# Refining a nanobody against a methyltransferase small domain-containing protein

The target, a methyltransferase small domain-containing protein: MAIYYNGLKIESNEEVYEPAEDTFLLAESLLDEVKSDDIVLDVGTGTGILALLAARRARFVVGLDINEKAINLAWKNAKINGIKNVVFILSDLFENIRGTFDLIVFNPPYLPGEEIKDKVDLALIGGKTGGEVISRFLGSVKDYLSSRGRILLIYSSLTGLDVEKAFKERGFSTSIVKRRRFFFEELYVMKAELSSRL

The starting binder, a nanobody: EVQLVESGGGLVQPGGSLRLSCVGSGRGYSKYSMGWYRQAPGQEPEFLALITRRGSTNYADSVKGRFTISRDLAKSTVYLQMDYLKPEDTAVYYCNARKFWSVLAAWGQGTQVTVSS

Predicted structure:
Amino acid sequence: MAIYYNGLKIESNEEVYEPAEDTFLLAESLLDEVKSDDIVLDVGTGTGILALLAARRARFVVGLDINEKAINLAWKNAKINGIKNVVFILSDLFENIRGTFDLIVFNPPYLPGEEIKDKVDLALIGGKTGGEVISRFLGSVKDYLSSRGRILLIYSSLTGLDVEKAFKERGFSTSIVKRRRFFFEELYVMKAELSSRL
Amino acid sequence: EVQLVESGGGLVQPGGSLRLSCVGSGRGYSKYSMGWYRQAPGQEPEFLALITRRGSTNYADSVKGRFTISRDLAKSTVYLQMDYLKPEDTAVYYCNARKFWSVLAAWGQGTQVTVSS
């Protein structure tokens, strides 16, 4: 089926993470943050919705996903919308990417899920506590930020990691730029920048 | 579209057992992962257990070995068996349904569990 968001037509299927309230909250923050000369990285691109939204404003966008079906769907969605300043790469986080980015956007698996058993399930599993993928991301992300680079990351009040503390311990300044409460749970979009570079 | 109703809460003595049920309705129920959370007054919500659409389970360390999640797809029901209950297990217990790792489909309204003599 398809959804329509901010002038984009986005097809989805049951094999790829569908756009949801977390995606849309992160999209709002992306639109507030992206600059016309940014090189943007969308980690865990899924349907490509955030990458395509960014590409309408940014200089160039790279979308990453570990799920090959997501990469195929994201390319289809780029074609549907006539967007050409984007590429989609099959990658487990940063494994198959080089270069630095001005804005890195990430909707991670931030809640407890299945324990990781093999690679085919990685895109669908949030780990034991929901912080494990975020921790792996944090361990590498510094090498991929430009001198003016910043990160937008979404997570939940139910995430099993103190995300702001983890980033601050790695030298980032952080702020919550958007939040939204859904009954029992609150979603947070955090902006992070390296303190020593700014 | 998915609606969830918890039941089976109540008053139980320390050391006792209780089984919570979460009955779901709506199309596509079998494709959701089901989870249990609890919240005591003045405390943050706590993850307890989940069962995926494929039947794999994950438990918080605080309840592992005492609580067991299971589901009956024919009855569209997920259960939380709680054994060796302690006063600190007193809380409102909520079930939820999610697609993938985080796409929320529904929360239940909650059922009260009180462990007291």

The target's site is mostly loops. An acidic stretch surrounds Tyr17, beside a proline-rich segment beginning at Pro108, while Leu158, Phe183 and Phe184 offer a hydrophobic patch. Numbering is sequential along each chain and follows no antibody scheme.

Every structure and change in binding here is computed, not measured. Each step starts from the running best.

## Step 1: F100W and S102N

Q: What do F100W and S102N do to the binder's affinity for the target?

A: They raise the predicted affinity. In CDR3, Phe100 touches the target's Val16 and Tyr17, whereas the larger Trp100 spans Glu14 through Glu18. Binder Asn102 keeps serine's hydrogen bond to target Tyr17 and trades the one to Asp22 for bonds to the Pro108 and Tyr110 backbone. A few polar contacts disappear elsewhere. Neither swap can take sole credit, and both carry forward.

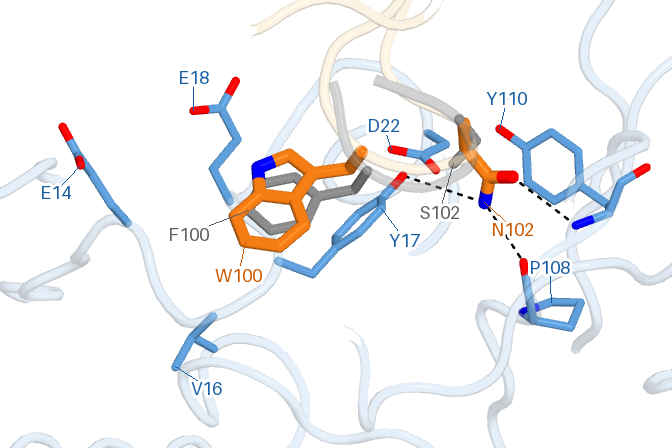
F100W and S102N near target Tyr17, Pro108 and Tyr110, with old side chains gray, new ones orange and target residues blue. Each close-up shows one of several predicted models, with close polar atoms joined by dashes; the description keeps to bonds found in a majority of the models.

## Step 2: W100I

Q: How does the W100I variant bind compared with the running best?

A: Far more weakly, the prediction says. Tryptophan covers the target's Glu14 through Glu18, but with isoleucine the binder cannot be placed reliably. A small, branched side chain probably cannot replace that broad ring. Trp100 stays.

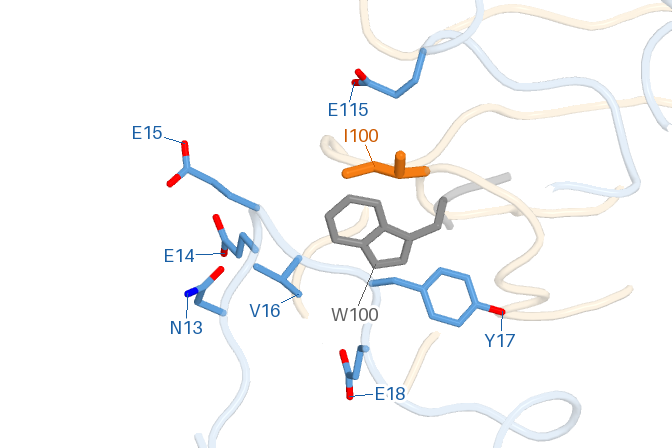
W100I beside target Glu14, Val16 and Tyr17.

## Step 3: L50H and K99R

Q: Do L50H and K99R affect how the binder binds?

A: They seem to: modelled binding weakens sharply. In CDR2, Leu50 rests against the target's Pro112 and Gly113, while histidine reaches only Gly113. In CDR3, Arg99 loses lysine's salt bridge to target Glu18 and finds no lasting partner. Two links to target Lys128 also go. The blame cannot be divided, and the pair is dropped.

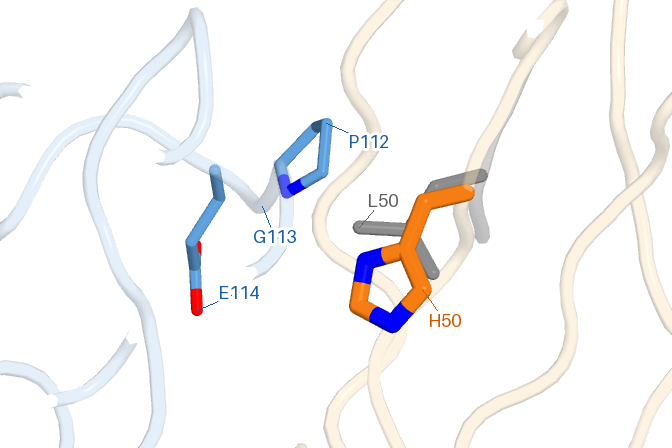
L50H beside target Pro112, Gly113 and Glu114.

## Step 4: N102V

Q: What does N102V do to the strength of the complex?

A: It greatly weakens the predicted complex. Valine still touches the target's Tyr17 and Tyr110, but asparagine's hydrogen bonds to Tyr17 and the Pro108 and Tyr110 backbone vanish. Filling this space is apparently not enough, and Asn102 stays.

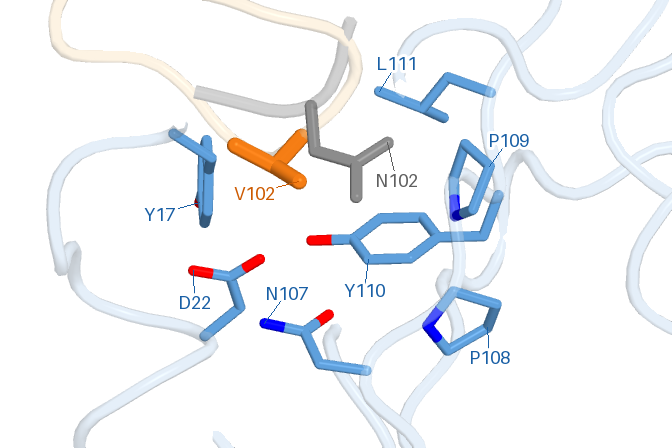
N102V among target Tyr17, Asp22, Pro108 and Tyr110.

## Step 5: W100R

Q: Does binding survive W100R intact?

A: No, it is predicted to weaken. Arginine hydrogen-bonds to the target's Glu14 backbone and touches Glu15, but gives up tryptophan's contacts with Val16, Tyr17 and Glu18. Positive charge may partly compensate on this acidic stretch, but the swap is dropped.

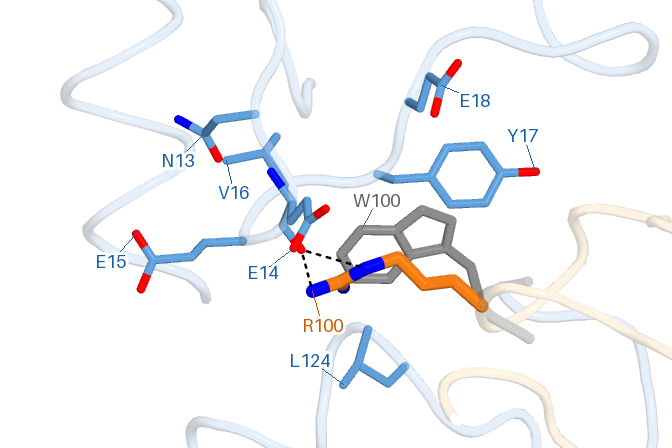
W100R beside target Glu14, Glu15 and Tyr17.

## Step 6: L50G

Q: What does L50G do to affinity?

A: It lowers computed affinity steeply. With no side chain, glycine loses leucine's packing against the target's Pro112 and Gly113. The binder's Ser56 and Asn58 also lose hydrogen bonds to that loop, suggesting that leucine helps seat CDR2. Leu50 stays.

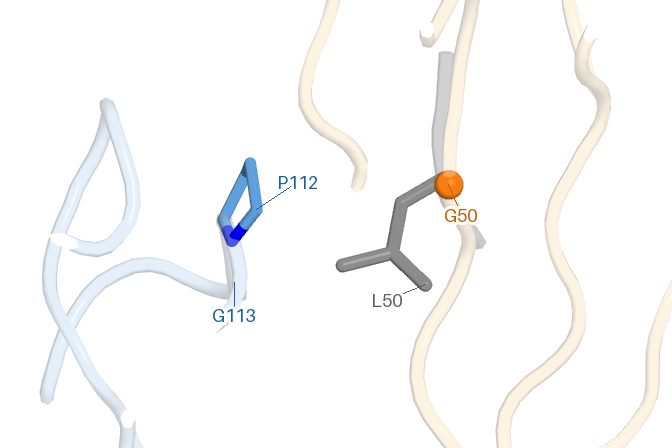
L50G opposite target Pro112 and Gly113.

## Step 7: T57M

Q: How does the T57M variant bind compared with the running best?

A: It is expected to bind about as well. Neither threonine nor methionine keeps a contact with the target from this CDR2 position, which may explain the indifference. The running best retains Thr57.

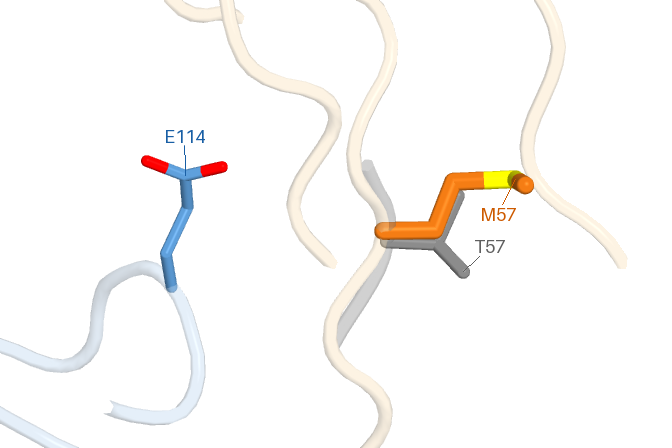
T57M with target Glu114.

## Step 8: L104F

Q: Does L104F affect binding?

A: It seems to: predicted binding improves. In CDR3, Leu104 only grazes the target's Phe182 and Glu185. Phenylalanine settles against Leu111, Leu158 and Glu185, plausibly filling a largely hydrophobic gap. Binder Asn102 gains hydrogen bonds to target Asp22 and Asn107, while binder Arg98 trades its salt bridge with target Glu185 for a bond to the Pro112 backbone. The swap carries forward.

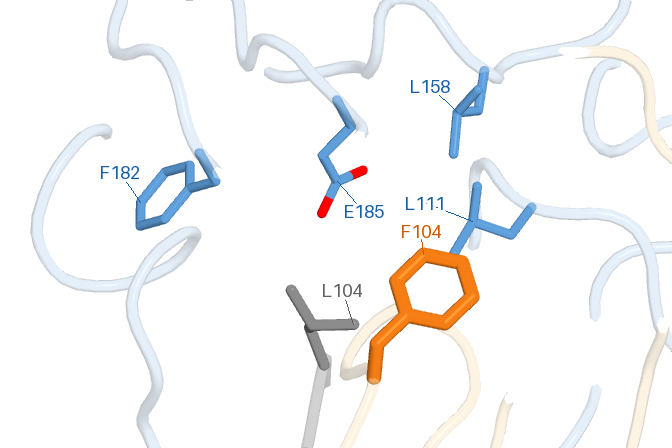
L104F among target Leu111, Leu158, Phe182 and Glu185.

## Step 9: S33D and N102L

Q: What do S33D and N102L do to the strength of the complex?

A: They weaken it severely in the prediction, leaving no dependable arrangement to inspect. Ser33, in CDR1, has no regular target partner beforehand, whereas Asn102 makes side-chain hydrogen bonds that leucine cannot. That loss is a likely cause, though the added negative charge may contribute. Both swaps are dropped.

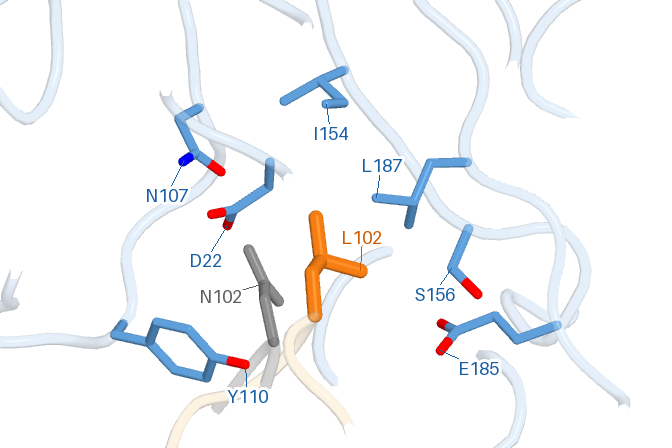
N102L with target Asp22, Asn107 and Tyr110.

## Step 10: Y59T and R98I

Q: Does binding survive Y59T and R98I intact?

A: No, computed binding falls sharply, and the binder's placement becomes uncertain. In the running best, the backbone of CDR2's Tyr59 bonds to target Lys128, and CDR3's Arg98 lies against target Leu111 while bonding to the Pro112 backbone. Isoleucine cannot supply that last bond, but neither swap is tested alone. Neither is kept.

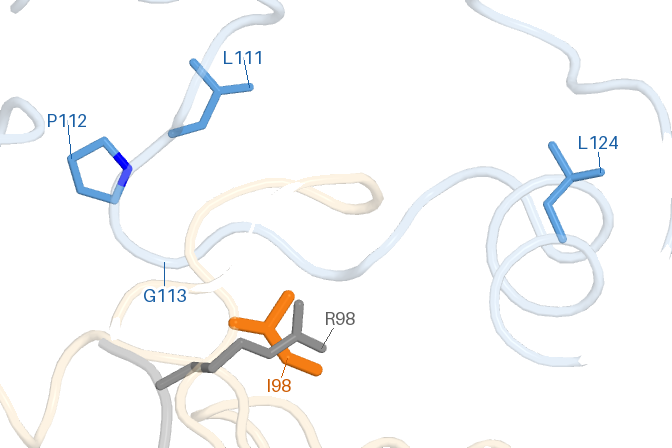
R98I with target Leu111, Pro112 and Leu124.

## Step 11: N102R

Q: What does N102R do to affinity?

A: It greatly lowers the expected affinity. Arginine bonds to the target's Asn107 and Pro108 but loses asparagine's bonds to Asp22 and the Tyr110 backbone. Next door, binder Trp101 leaves target Tyr17 and gains other contacts, so the longer side chain may be displacing the loop. Asn102 stays.

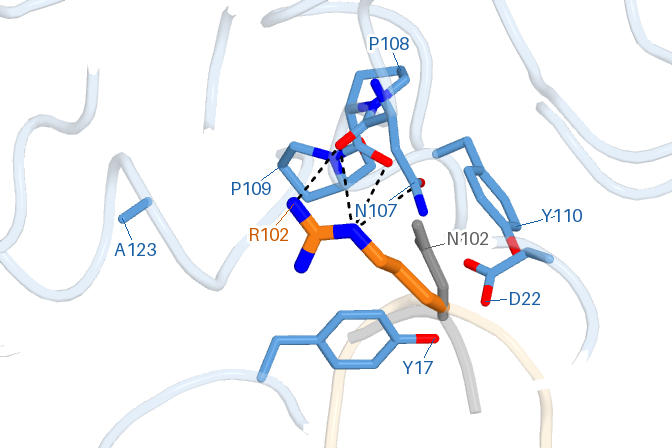
N102R among target Tyr17, Asp22, Asn107 and Pro108.

## Step 12: W100Y and W101S

Q: How does the variant with W100Y and W101S bind compared with the running best?

A: Its modelled binding is much weaker. Tyr100 keeps the target's Tyr17 and Glu18 but loses Glu14 through Val16. Trp101, also in CDR3, nestles among target Tyr17, Pro109, Ala123, Leu124 and Ile125, of which serine reaches only Leu124. Both swaps shed packing, so either could matter. Both tryptophans stay.

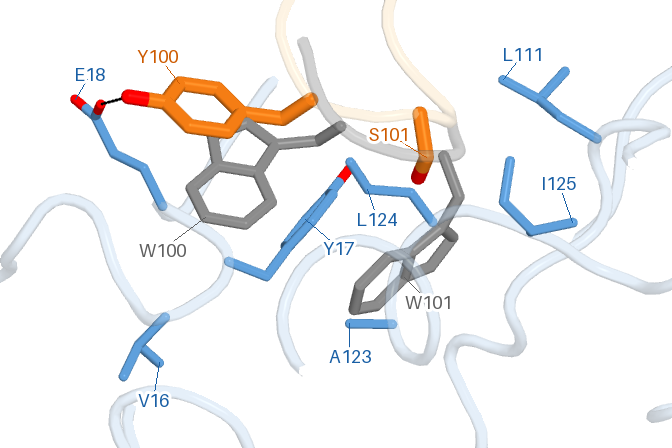
W100Y and W101S near target Tyr17, Glu18 and Leu124.

## Step 13: K99R

Q: Does K99R on its own affect binding?

A: It appears to: predicted binding improves. Lys99 now only brushes the target's Glu18, whereas arginine's branched, charged tip can reach Glu14, forming a salt bridge and a hydrogen bond to its backbone. Binder Arg54 also gains a salt bridge to target Asp121. The swap carries forward. This casts suspicion on L50H in step 3, although the binder has since gained Phe104.

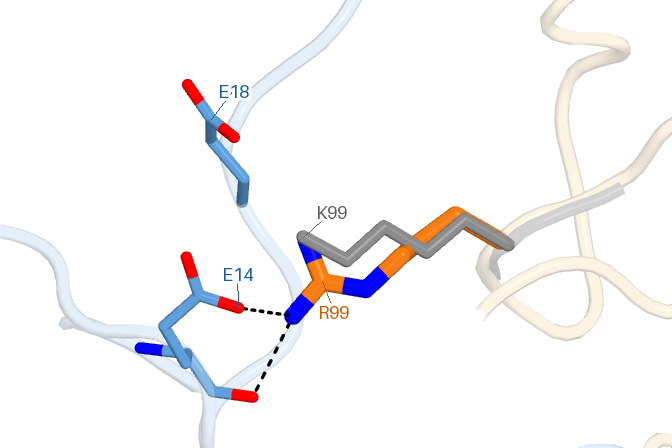
K99R with target Glu14 and Glu18.

## Step 14: W100E

Q: What does W100E do to the strength of the complex?

A: It drastically weakens the computed complex, and no trustworthy binding geometry emerges. The swap removes the ring covering the target's Glu14 through Tyr17 and adds a charge that this acidic stretch probably repels. Trp100 stays.

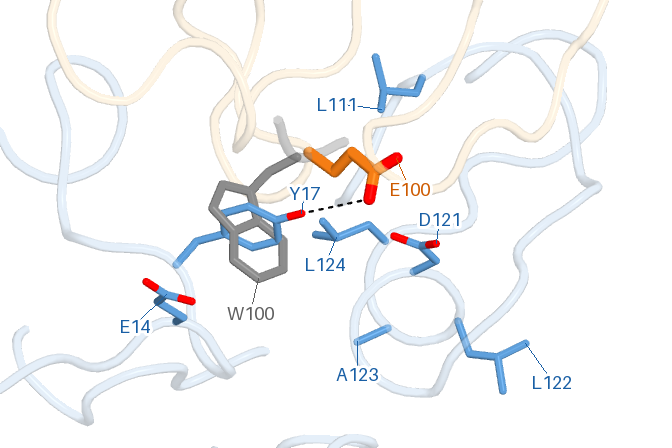
W100E with target Glu14, Tyr17 and Asp121.

## Step 15: W100K and N102W

Q: Does binding survive W100K and N102W intact?

A: No, it is predicted to be far weaker, with no reliable placement. Lysine lacks the flat face that Trp100 lays on the target, and tryptophan is probably too bulky where Asn102 bonds to target Asp22 and Asn107. Their effects cannot be separated, and both are dropped.

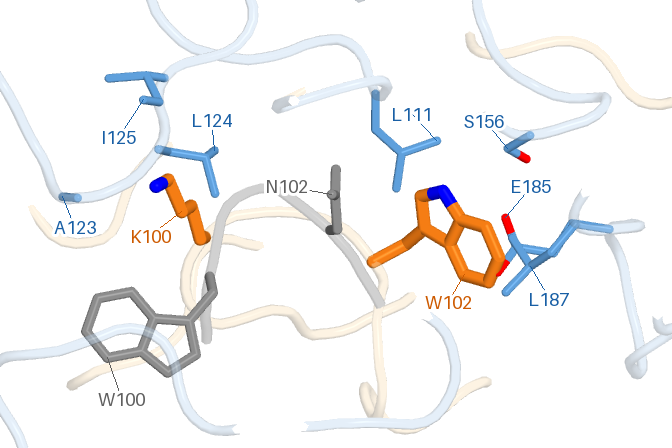
W100K and N102W laid onto the earlier design's pose, with target Leu111, Leu124 and Glu185.

## Step 16: N102S

Q: What does N102S do to affinity?

A: It lowers predicted affinity sharply. The original serine bonds to the target's Tyr17 but misses asparagine's links to Asp22, Asn107, Pro108 and Tyr110. The binder shifts, and its framework residues Tyr37 and Phe47 lose target Phe184 and Pro112, respectively. Polarity alone seems insufficient without the amide's reach and geometry. Asn102 stays.

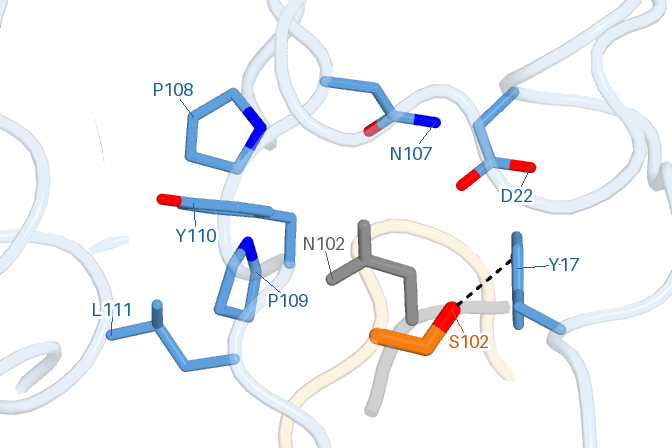
N102S among target Tyr17, Asp22, Asn107 and Tyr110.

## The best design

The overall best carries K99R, F100W, S102N and L104F, all in CDR3. It is predicted to bind far better than the start, with a confidently modelled interface.

Its sequence: EVQLVESGGGLVQPGGSLRLSCVGSGRGYSKYSMGWYRQAPGQEPEFLALITRRGSTNYADSVKGRFTISRDLAKSTVYLQMDYLKPEDTAVYYCNARRWWNVFAAWGQGTQVTVSS

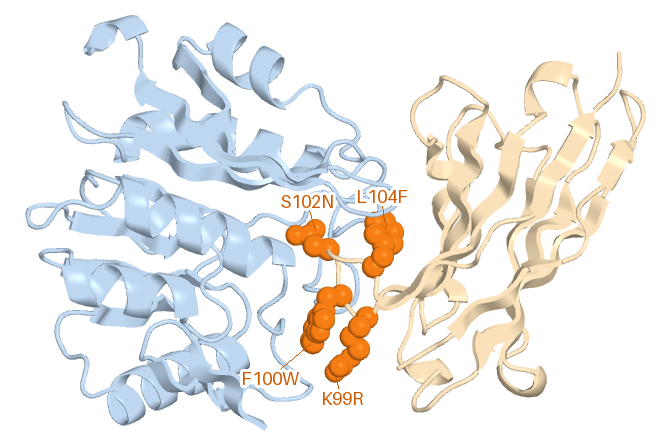
The whole final complex, with the target pale blue, the binder pale orange and side chains that differ from the start as orange spheres.

## What this target wants from a binder

The predictions favor a CDR3 that surrounds a precise polar contact with large aromatic rings. At binder position 102 they favor asparagine, bonding to the target's Asp22, Asn107 and the Pro108 and Tyr110 backbone. Binder Trp100 covers target Glu14 through Tyr17, binder Trp101 sits among target Tyr17, Pro109 and Leu124, and binder Phe104 reaches target Leu111 and Leu158. In that setting, arginine at binder position 99 pairs well with target Glu14.

The predictions also favor keeping the binder's Leu50, and less certainly Arg98, against the target's Pro112 loop. Framework residues, including Tyr37, Pro45 and Trp107, cover the target's hydrophobic patch, though no step tests them.

The swaps to avoid, on these predictions, are those that remove the ring at binder position 100, strip the side chain from 50, or put anything shorter, bulkier or nonpolar at 102.